# A helical minibinder against cytochrome b562

A tyrosine stands among the leucine, valine and methionine side chains of this site on cytochrome b562 from Pseudomonadota, offering a binder both an aromatic ring and a polar hydroxyl. The binder here is a 65-residue miniprotein that meets the target with two helices. All structures and binding effects described come from computation, not experiment.

Target sequence: MKVFNYLAAAALSFGVATMAKAETVEHFKGESVETLEEAVTHFKRYNHRLETLLKKDSMSADDVTKVHELTYTLENALAKINEELDKLAATLEEVHLASEKYDADAVQKHGEAYMEVIKTISKMGES

Starting binder: QSFSSASDFFDYLLDFFDDARRRAERAADGDGDAASDAFYNFIFMAMVINHFNRRFGDDFRRRRQ

Predicted complex (target, then binder):
Amino acid sequence: MKVFNYLAAAALSFGVATMAKAETVEHFKGESVETLEEAVTHFKRYNHRLETLLKKDSMSADDVTKVHELTYTLENALAKINEELDKLAATLEEVHLASEKYDADAVQKHGEAYMEVIKTISKMGES
Amino acid sequence: QSFSSASDFFDYLLDFFDDARRRAERAADGDGDAASDAFYNFIFMAMVINHFNRRFGDDFRRRRQ
Repeated sequence: MKVFNYLAAAALSFGVATMAKAETVEHFKGESVETLEEAVTHFKRYNHRLETLLKKDSMSADDVTKVHELTYTLENALAKINEELDKLAATLEEVHLASEKYDADAVQKHGEAYMEVIKTISKMGES
Repeated sequence: QSFSSASDFFDYLLDFFDDARRRAERAADGDGDAASDAFYNFIFMAMVINHFNRRFGDDFRRRRQ
């Protein structure tokens, strides 16, 4: 658990999410993400790569370039995650409002849309 | 009245969070790839819980009352 505790503390800071949008001299834009599942996959994969680079005793110029490039994809992934969670919360709100009106059809419609996303989230760590 | 739909959805989120936490704890002694996947999945679930808590704070906690 010692390594897990150190990693948990570092990861919970979300330091990558606080990077300012710096002007870069290169035209790198990071990997595009279109769905929540893609965003979470990139979040997990690119954080692993970033962690691996940061654990080195010293970083080459190539390593620093890789870190810079990784952060663009991480920023894209985090932005997409937040966007999709906002949409998901709005869908849950529709379920709540429909239930207050005893509108069973709307409850089922919005509830099924909500649960589809929840089931996707649930499966992301299982495969 | 049967307003449990929102409460049921919050229960699913908490169950997912607990599952992710337990998997990360079990994987912490494992190799790097499996431990990393479980850890960042747990961090993602923490982000989900935090996002809903910030938006629906009182409603999210209401399931216990």

The tyrosine is target Y114, and side chains from both binder helices rest against it. Each mutant is made from, and compared with, the parent sequence, meaning the best design up to that point.

## The start of helix 2 and the loop beyond its end

F39M replaces a helix 2 phenylalanine that lies against target F4 and L7. The mutant is a poorer predicted binder, and it cannot be placed on the target with confidence. Flexible methionine may be a weak substitute for a flat, rigid ring.

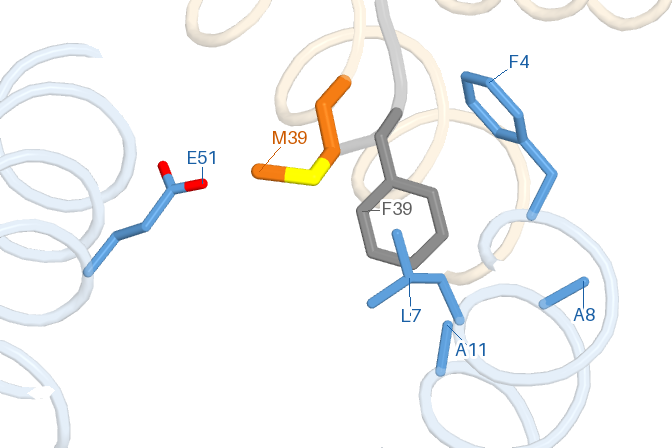
Binder edit F39M, with the old side chain in gray, the new one in orange, and target F4, L7, A8, A11 and E51 in blue. The close-ups each come from a single predicted structure, whose polar contacts are dashed; the text follows the consensus of the predictions, so the two can differ.

One turn earlier, S36N lengthens a serine that touches target H48 and forms a hydrogen bond with it. The edit is expected to hurt in this sequence. No reliable complex emerges, and since asparagine can also form hydrogen bonds, the cause is unclear.

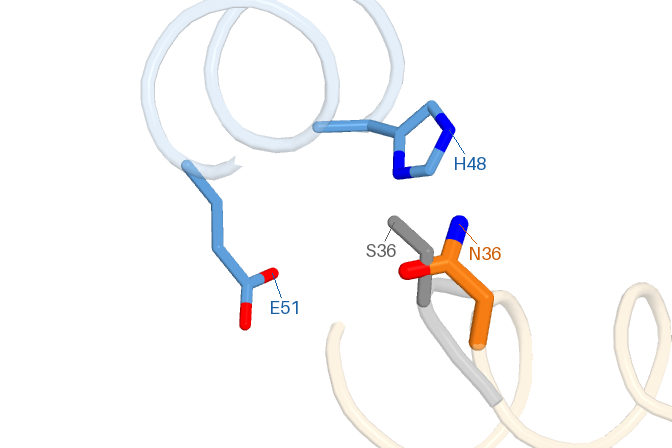
Binder edit S36N beside target H48 and E51.

D59R reverses the charge of a loop aspartate that has no lasting contact with the target. It is predicted to be beneficial and enters the parent sequence. The arginine only grazes target H96, while binder F44 gains a contact with target M124. A positive charge may suit the neighborhood of target E93, with which R59 forms a salt bridge in later models.

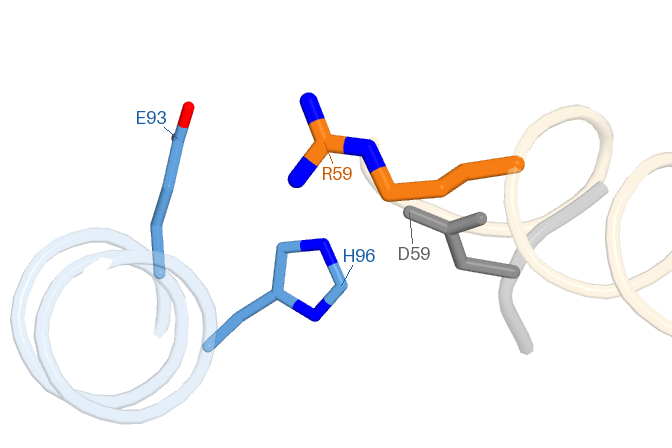
Binder edit D59R with target E93 and H96.

## The middle of helix 2

Y40Q/F44L removes two aromatic rings. Binder Y40 lies along target F43, K44 and N47 and hydrogen-bonds to E51, while binder F44 sits among target L36, V40, I81, I121 and M124. The mutant is expected to be a much weaker binder. Its position on the target is uncertain. Both replacements offer less packing surface, but their effects cannot be separated.

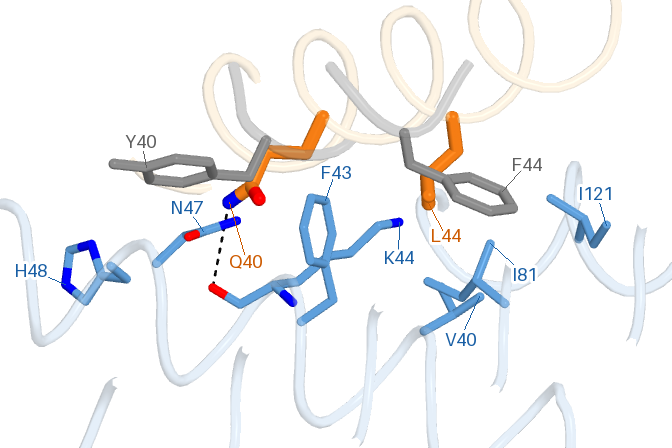
Binder edits Y40Q/F44L among target V40, F43, K44, N47, I81 and I121.

Y40H/M47L puts a smaller ring in place of the same tyrosine and changes a methionine that touches target F43 and L78. The pair is predicted to be strongly deleterious, with no dependable binding geometry. Histidine may fall short of target E51, although branched leucine could also fit poorly.

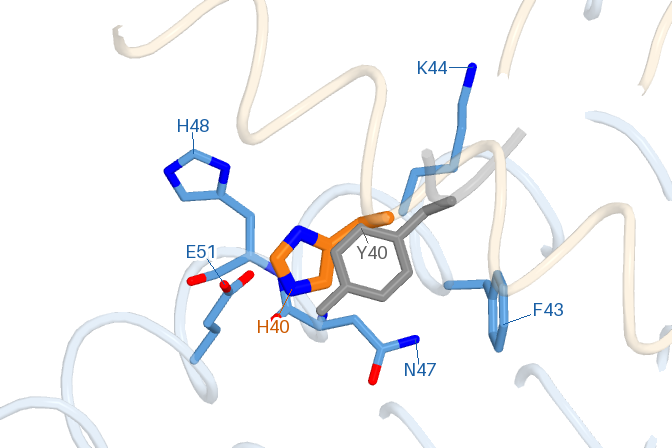
Binder edit Y40H, laid onto the parent's pose, with target F43, K44, N47, H48 and E51.

Y40M changes only the tyrosine, taking away both the ring beside target K44 and N47 and the hydroxyl that can bond to target E51. This is a far poorer predicted binder, again without a trustworthy pose. Hydrophobic bulk alone seems insufficient here, which suggests a need for a long, rigid side chain with a polar tip.

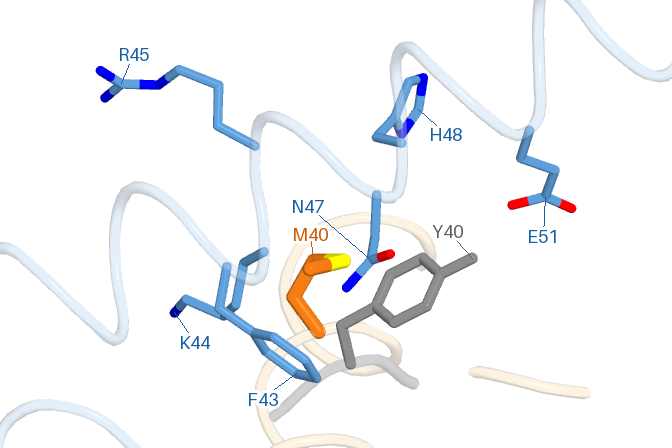
Binder edit Y40M, laid onto the parent's pose, near target F43, K44, N47, H48 and E51.

## Helix 1 and the surface around target Y114

Y12F/N41D removes the hydroxyl from a helix 1 tyrosine resting on target M115 and I118, and acidifies a helix 2 asparagine that touches target K44. Together the edits are expected to hurt. The model settles on no convincing complex. An aspartate beside a lysine looks reasonable, so the old contacts offer no clear explanation.

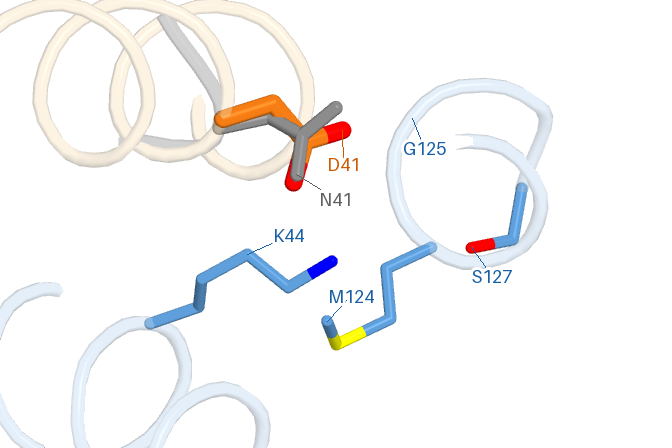
Binder edit N41D, laid onto the parent's pose, with target K44, M124, G125 and S127.

F9L trims a helix 1 phenylalanine that contacts target L92, V95, G111, Y114 and M115. The mutant is expected to be a much stronger binder, and it becomes the parent sequence. Leucine keeps all those neighbors except G111, and the backbone hydrogen bond with target Y114 persists. In the loops, binder F3 now reaches target G111 and binder F60 meets target H96. The smaller side chain probably lets the surrounding binder settle closer.

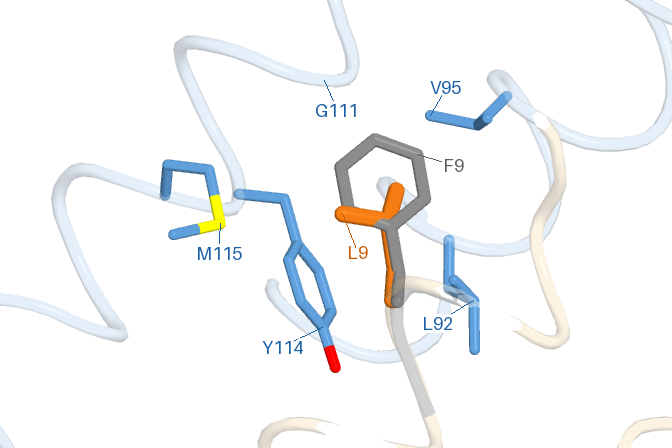
Binder edit F9L among target L92, V95, G111, Y114 and M115.

F10Y/R59V adds a hydroxyl to a ring that brushes target L92 and Y114, and removes the arginine now paired with target E93. The combination is predicted to be strongly deleterious. Neither new residue holds a steady contact. Binder M47 gains target I81, but binder F3, A6 and L9 lose target G111, H96 and V95, respectively. The missing salt bridge may loosen this end of the interface, though the added hydroxyl could also contribute.

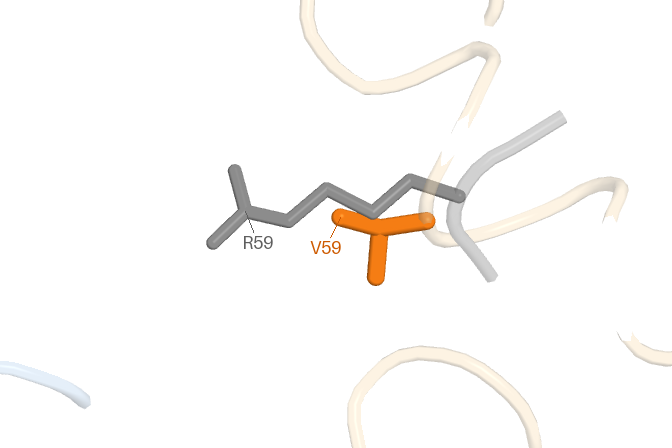
Binder edit R59V, with the old binder laid onto the new pose and no target residue near enough to draw.

L9I substitutes an isomer for the leucine nestled against target L92, V95, Y114 and M115. The result is a far poorer predicted binder. Isoleucine retains only target L92, the backbone hydrogen bond disappears, and binder F3 and A6 lose contacts too. New hydrogen bonds from binder R23 and N41 to the backbone near the target's C terminus do not compensate. Because the two side chains are the same size, shape is the likely cause: isoleucine branches next to the backbone.

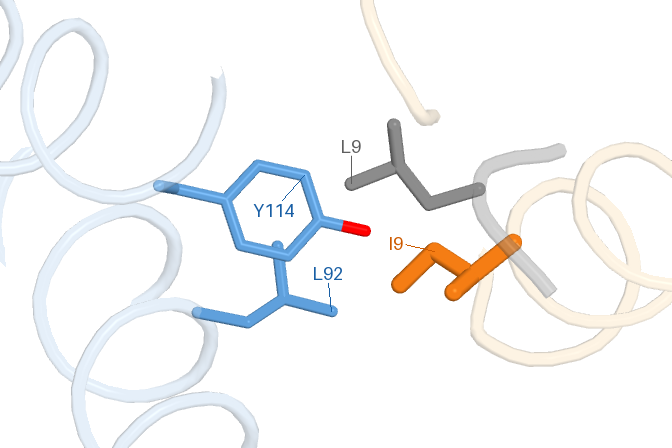
Binder edit L9I, with the old binder laid onto the new pose, beside target L92 and Y114.

## The polar edge around target H48

S36N/F39Y revisits the serine bonded to target H48 and adds a hydroxyl to binder F39, which has no steady target contact in this parent sequence. The pair is expected to help, and both edits are carried forward. N36 preserves the contact and hydrogen bond with target H48, while Y39 finds no lasting partner. Elsewhere, binder N41 gains a hydrogen bond to target K44, and binder F16 takes over from M45 in touching target I121.

A small shift in packing may account for the gain. S36N alone is predicted to be deleterious in the starting binder, but the background has since changed, so neither edit can take sole credit.

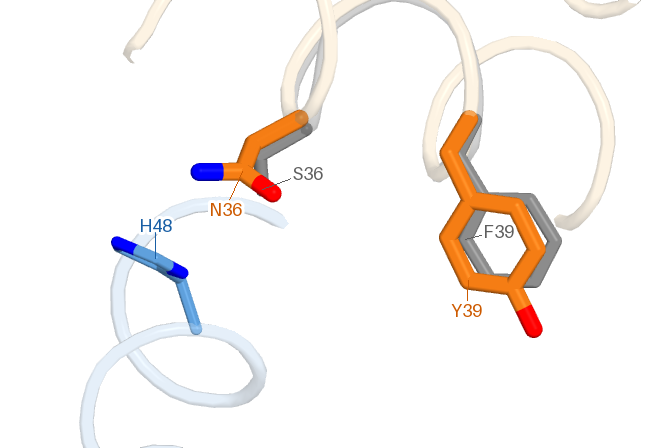
Binder edits S36N/F39Y with target H48.

L9F/Y40Q restores phenylalanine where leucine meets target L92, V95, Y114 and M115, and replaces the tyrosine spanning target K44, N47, H48 and E51. A much weaker binder is expected. F9 keeps only target L92 and Y114. Q40 touches target K44 and hydrogen-bonds to N47, but the bond to E51 is gone. Binder F3, F16 and F44 also lose contacts, although M45 regains target I121. Both edits plausibly contribute, given the earlier results at these positions.

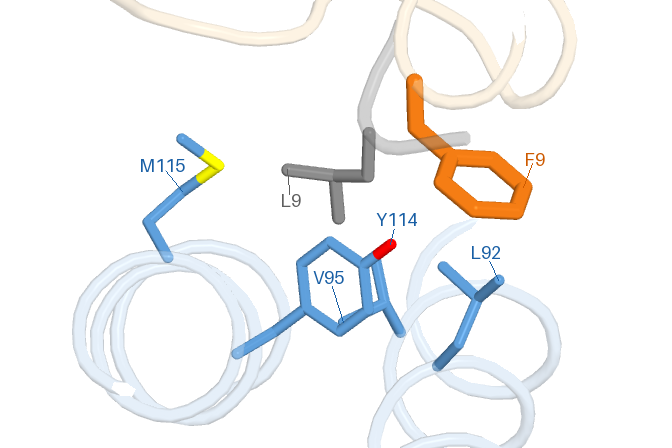
Binder edit L9F among target L92, V95, Y114 and M115.

## The aromatic face of helix 2

F52Y adds a hydroxyl to the ring lying against target L88, A89 and L92. This small addition is predicted to be strongly deleterious, and no bound arrangement is well supported. The nonpolar patch probably lacks either room for the oxygen or a partner to bond with it.

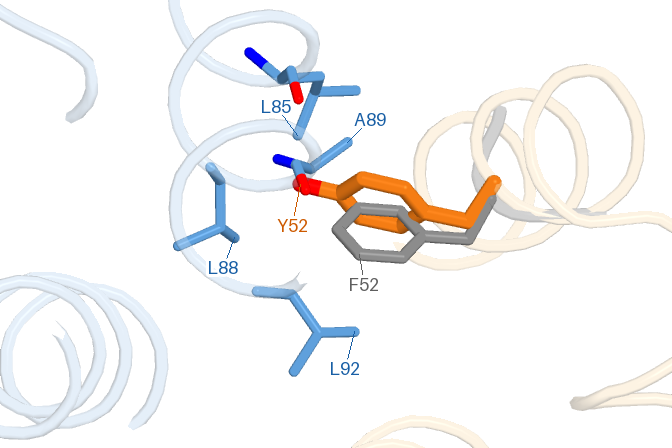
Binder edit F52Y, laid onto the parent's pose, with target L85, L88, A89 and L92.

Y40H/F44W shrinks the tyrosine bonded to target E51 and enlarges the phenylalanine enclosed by target L36, V40, I81, I121 and M124. These edits are expected to hurt greatly. The mutant cannot be positioned reliably. Tryptophan may overfill the pocket, but loss of the tyrosine could be enough by itself.

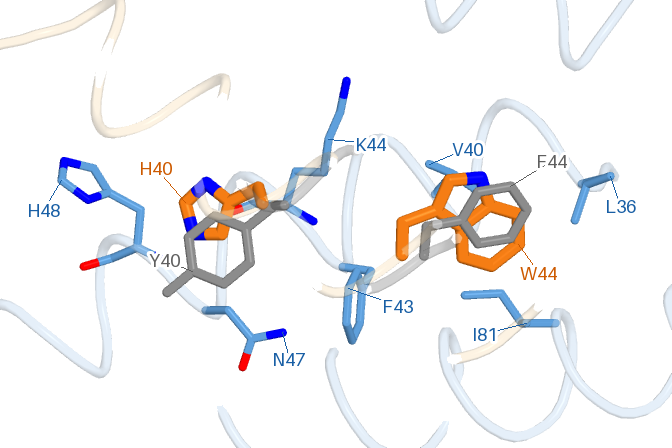
Binder edits Y40H/F44W, laid onto the parent's pose, near target L36, V40, K44, N47, H48 and I81.

F52N/F56R puts polar side chains in place of F52, on target L88, A89 and L92, and F56, on target A89 and E93. The mutant is a much poorer predicted binder, with no credible pose. Stripping the hydrophobic cover from around target A89 probably costs more than an arginine near target E93 could return.

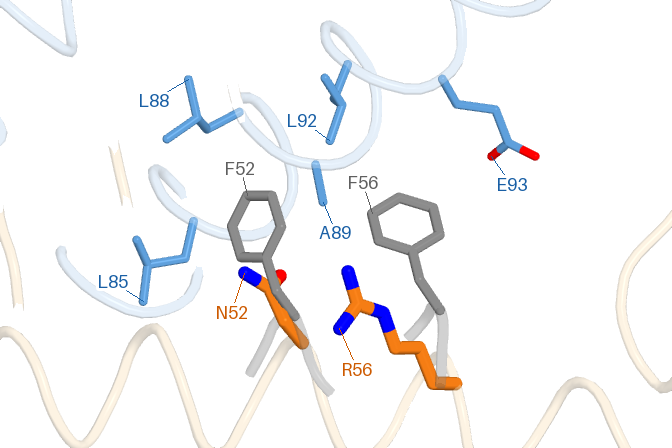
Binder edits F52N/F56R, laid onto the parent's pose, with target L85, L88, A89, L92 and E93.

## The rim around target M115 and the binder loops

Y12L exchanges the helix 1 tyrosine on target M115 and I118 for an aliphatic residue. The edit is predicted to be roughly neutral, and the parent sequence keeps its tyrosine. Leucine touches the same partners, although binder L9 loses target M115 and binder F44 loses target I121. Nonpolar contact seems to be most of what this position supplies.

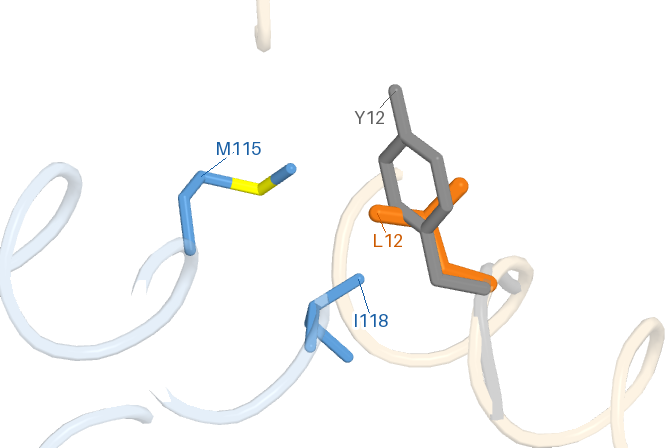
Binder edit Y12L against target M115 and I118.

F3Y/R59N alters loop residues at opposite ends of the binder chain: a phenylalanine on target G111 and M115, and the arginine paired with target E93. The mutant is expected to be a far weaker binder. Neither replacement stays in contact with the target. Binder F60 loses target H96, and binder M45 replaces F16 against target I121. Both loops appear to release their hold, and either edit could be responsible.

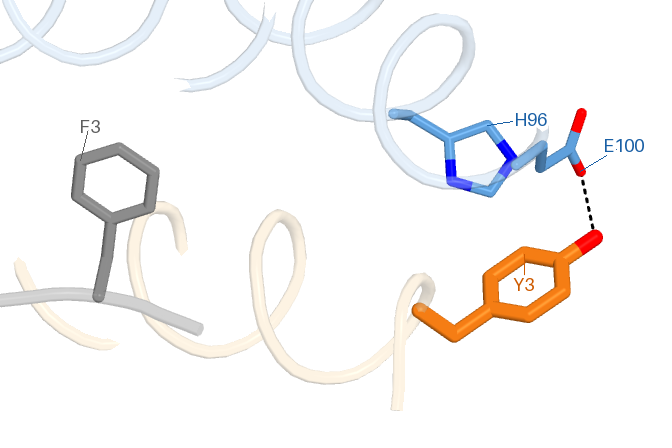
Binder edit F3Y, with the old binder laid onto the new pose, near target H96 and E100.

## The interface as a whole

The best design carries F9L/S36N/F39Y/D59R. It is a far better predicted binder than the starting sequence, and its interface is modelled with confidence.

Final binder: QSFSSASDLFDYLLDFFDDARRRAERAADGDGDAANDAYYNFIFMAMVINHFNRRFGDRFRRRRQ

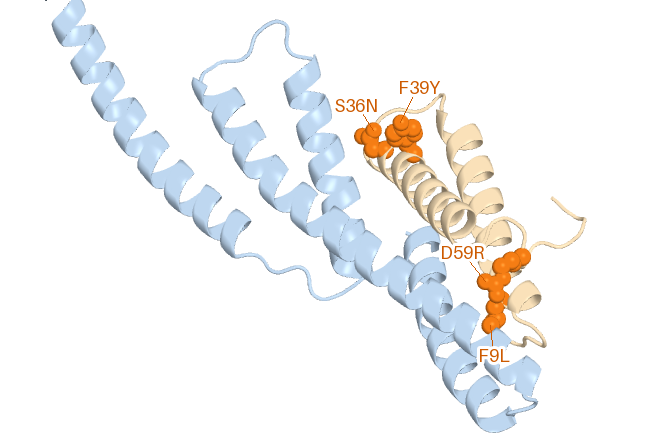
The final complex, with the target in pale blue, the binder in pale orange, and side chains that differ from the start as orange spheres.

The predictions favor a closely fitted hydrophobic core. Binder position 9 prefers leucine against target L92, V95, Y114 and M115, and position 52 prefers phenylalanine over target L88, A89 and L92. Binder F44 fills a nonpolar pocket, and F3 and F56 extend the contact surface, though these three are changed only alongside other edits. Position 12 accepts either tyrosine or leucine.

Around that core, the predictions favor tyrosine at binder position 40, reaching target E51, and arginine at 59, near target E93. Asparagine at 36, bonded to target H48, is favored in combination with tyrosine at 39. The changes to avoid, on these predictions, are replacing Y40, putting isoleucine or phenylalanine at position 9, adding polarity at 52, and giving up the ring at 39 or the positive charge at 59.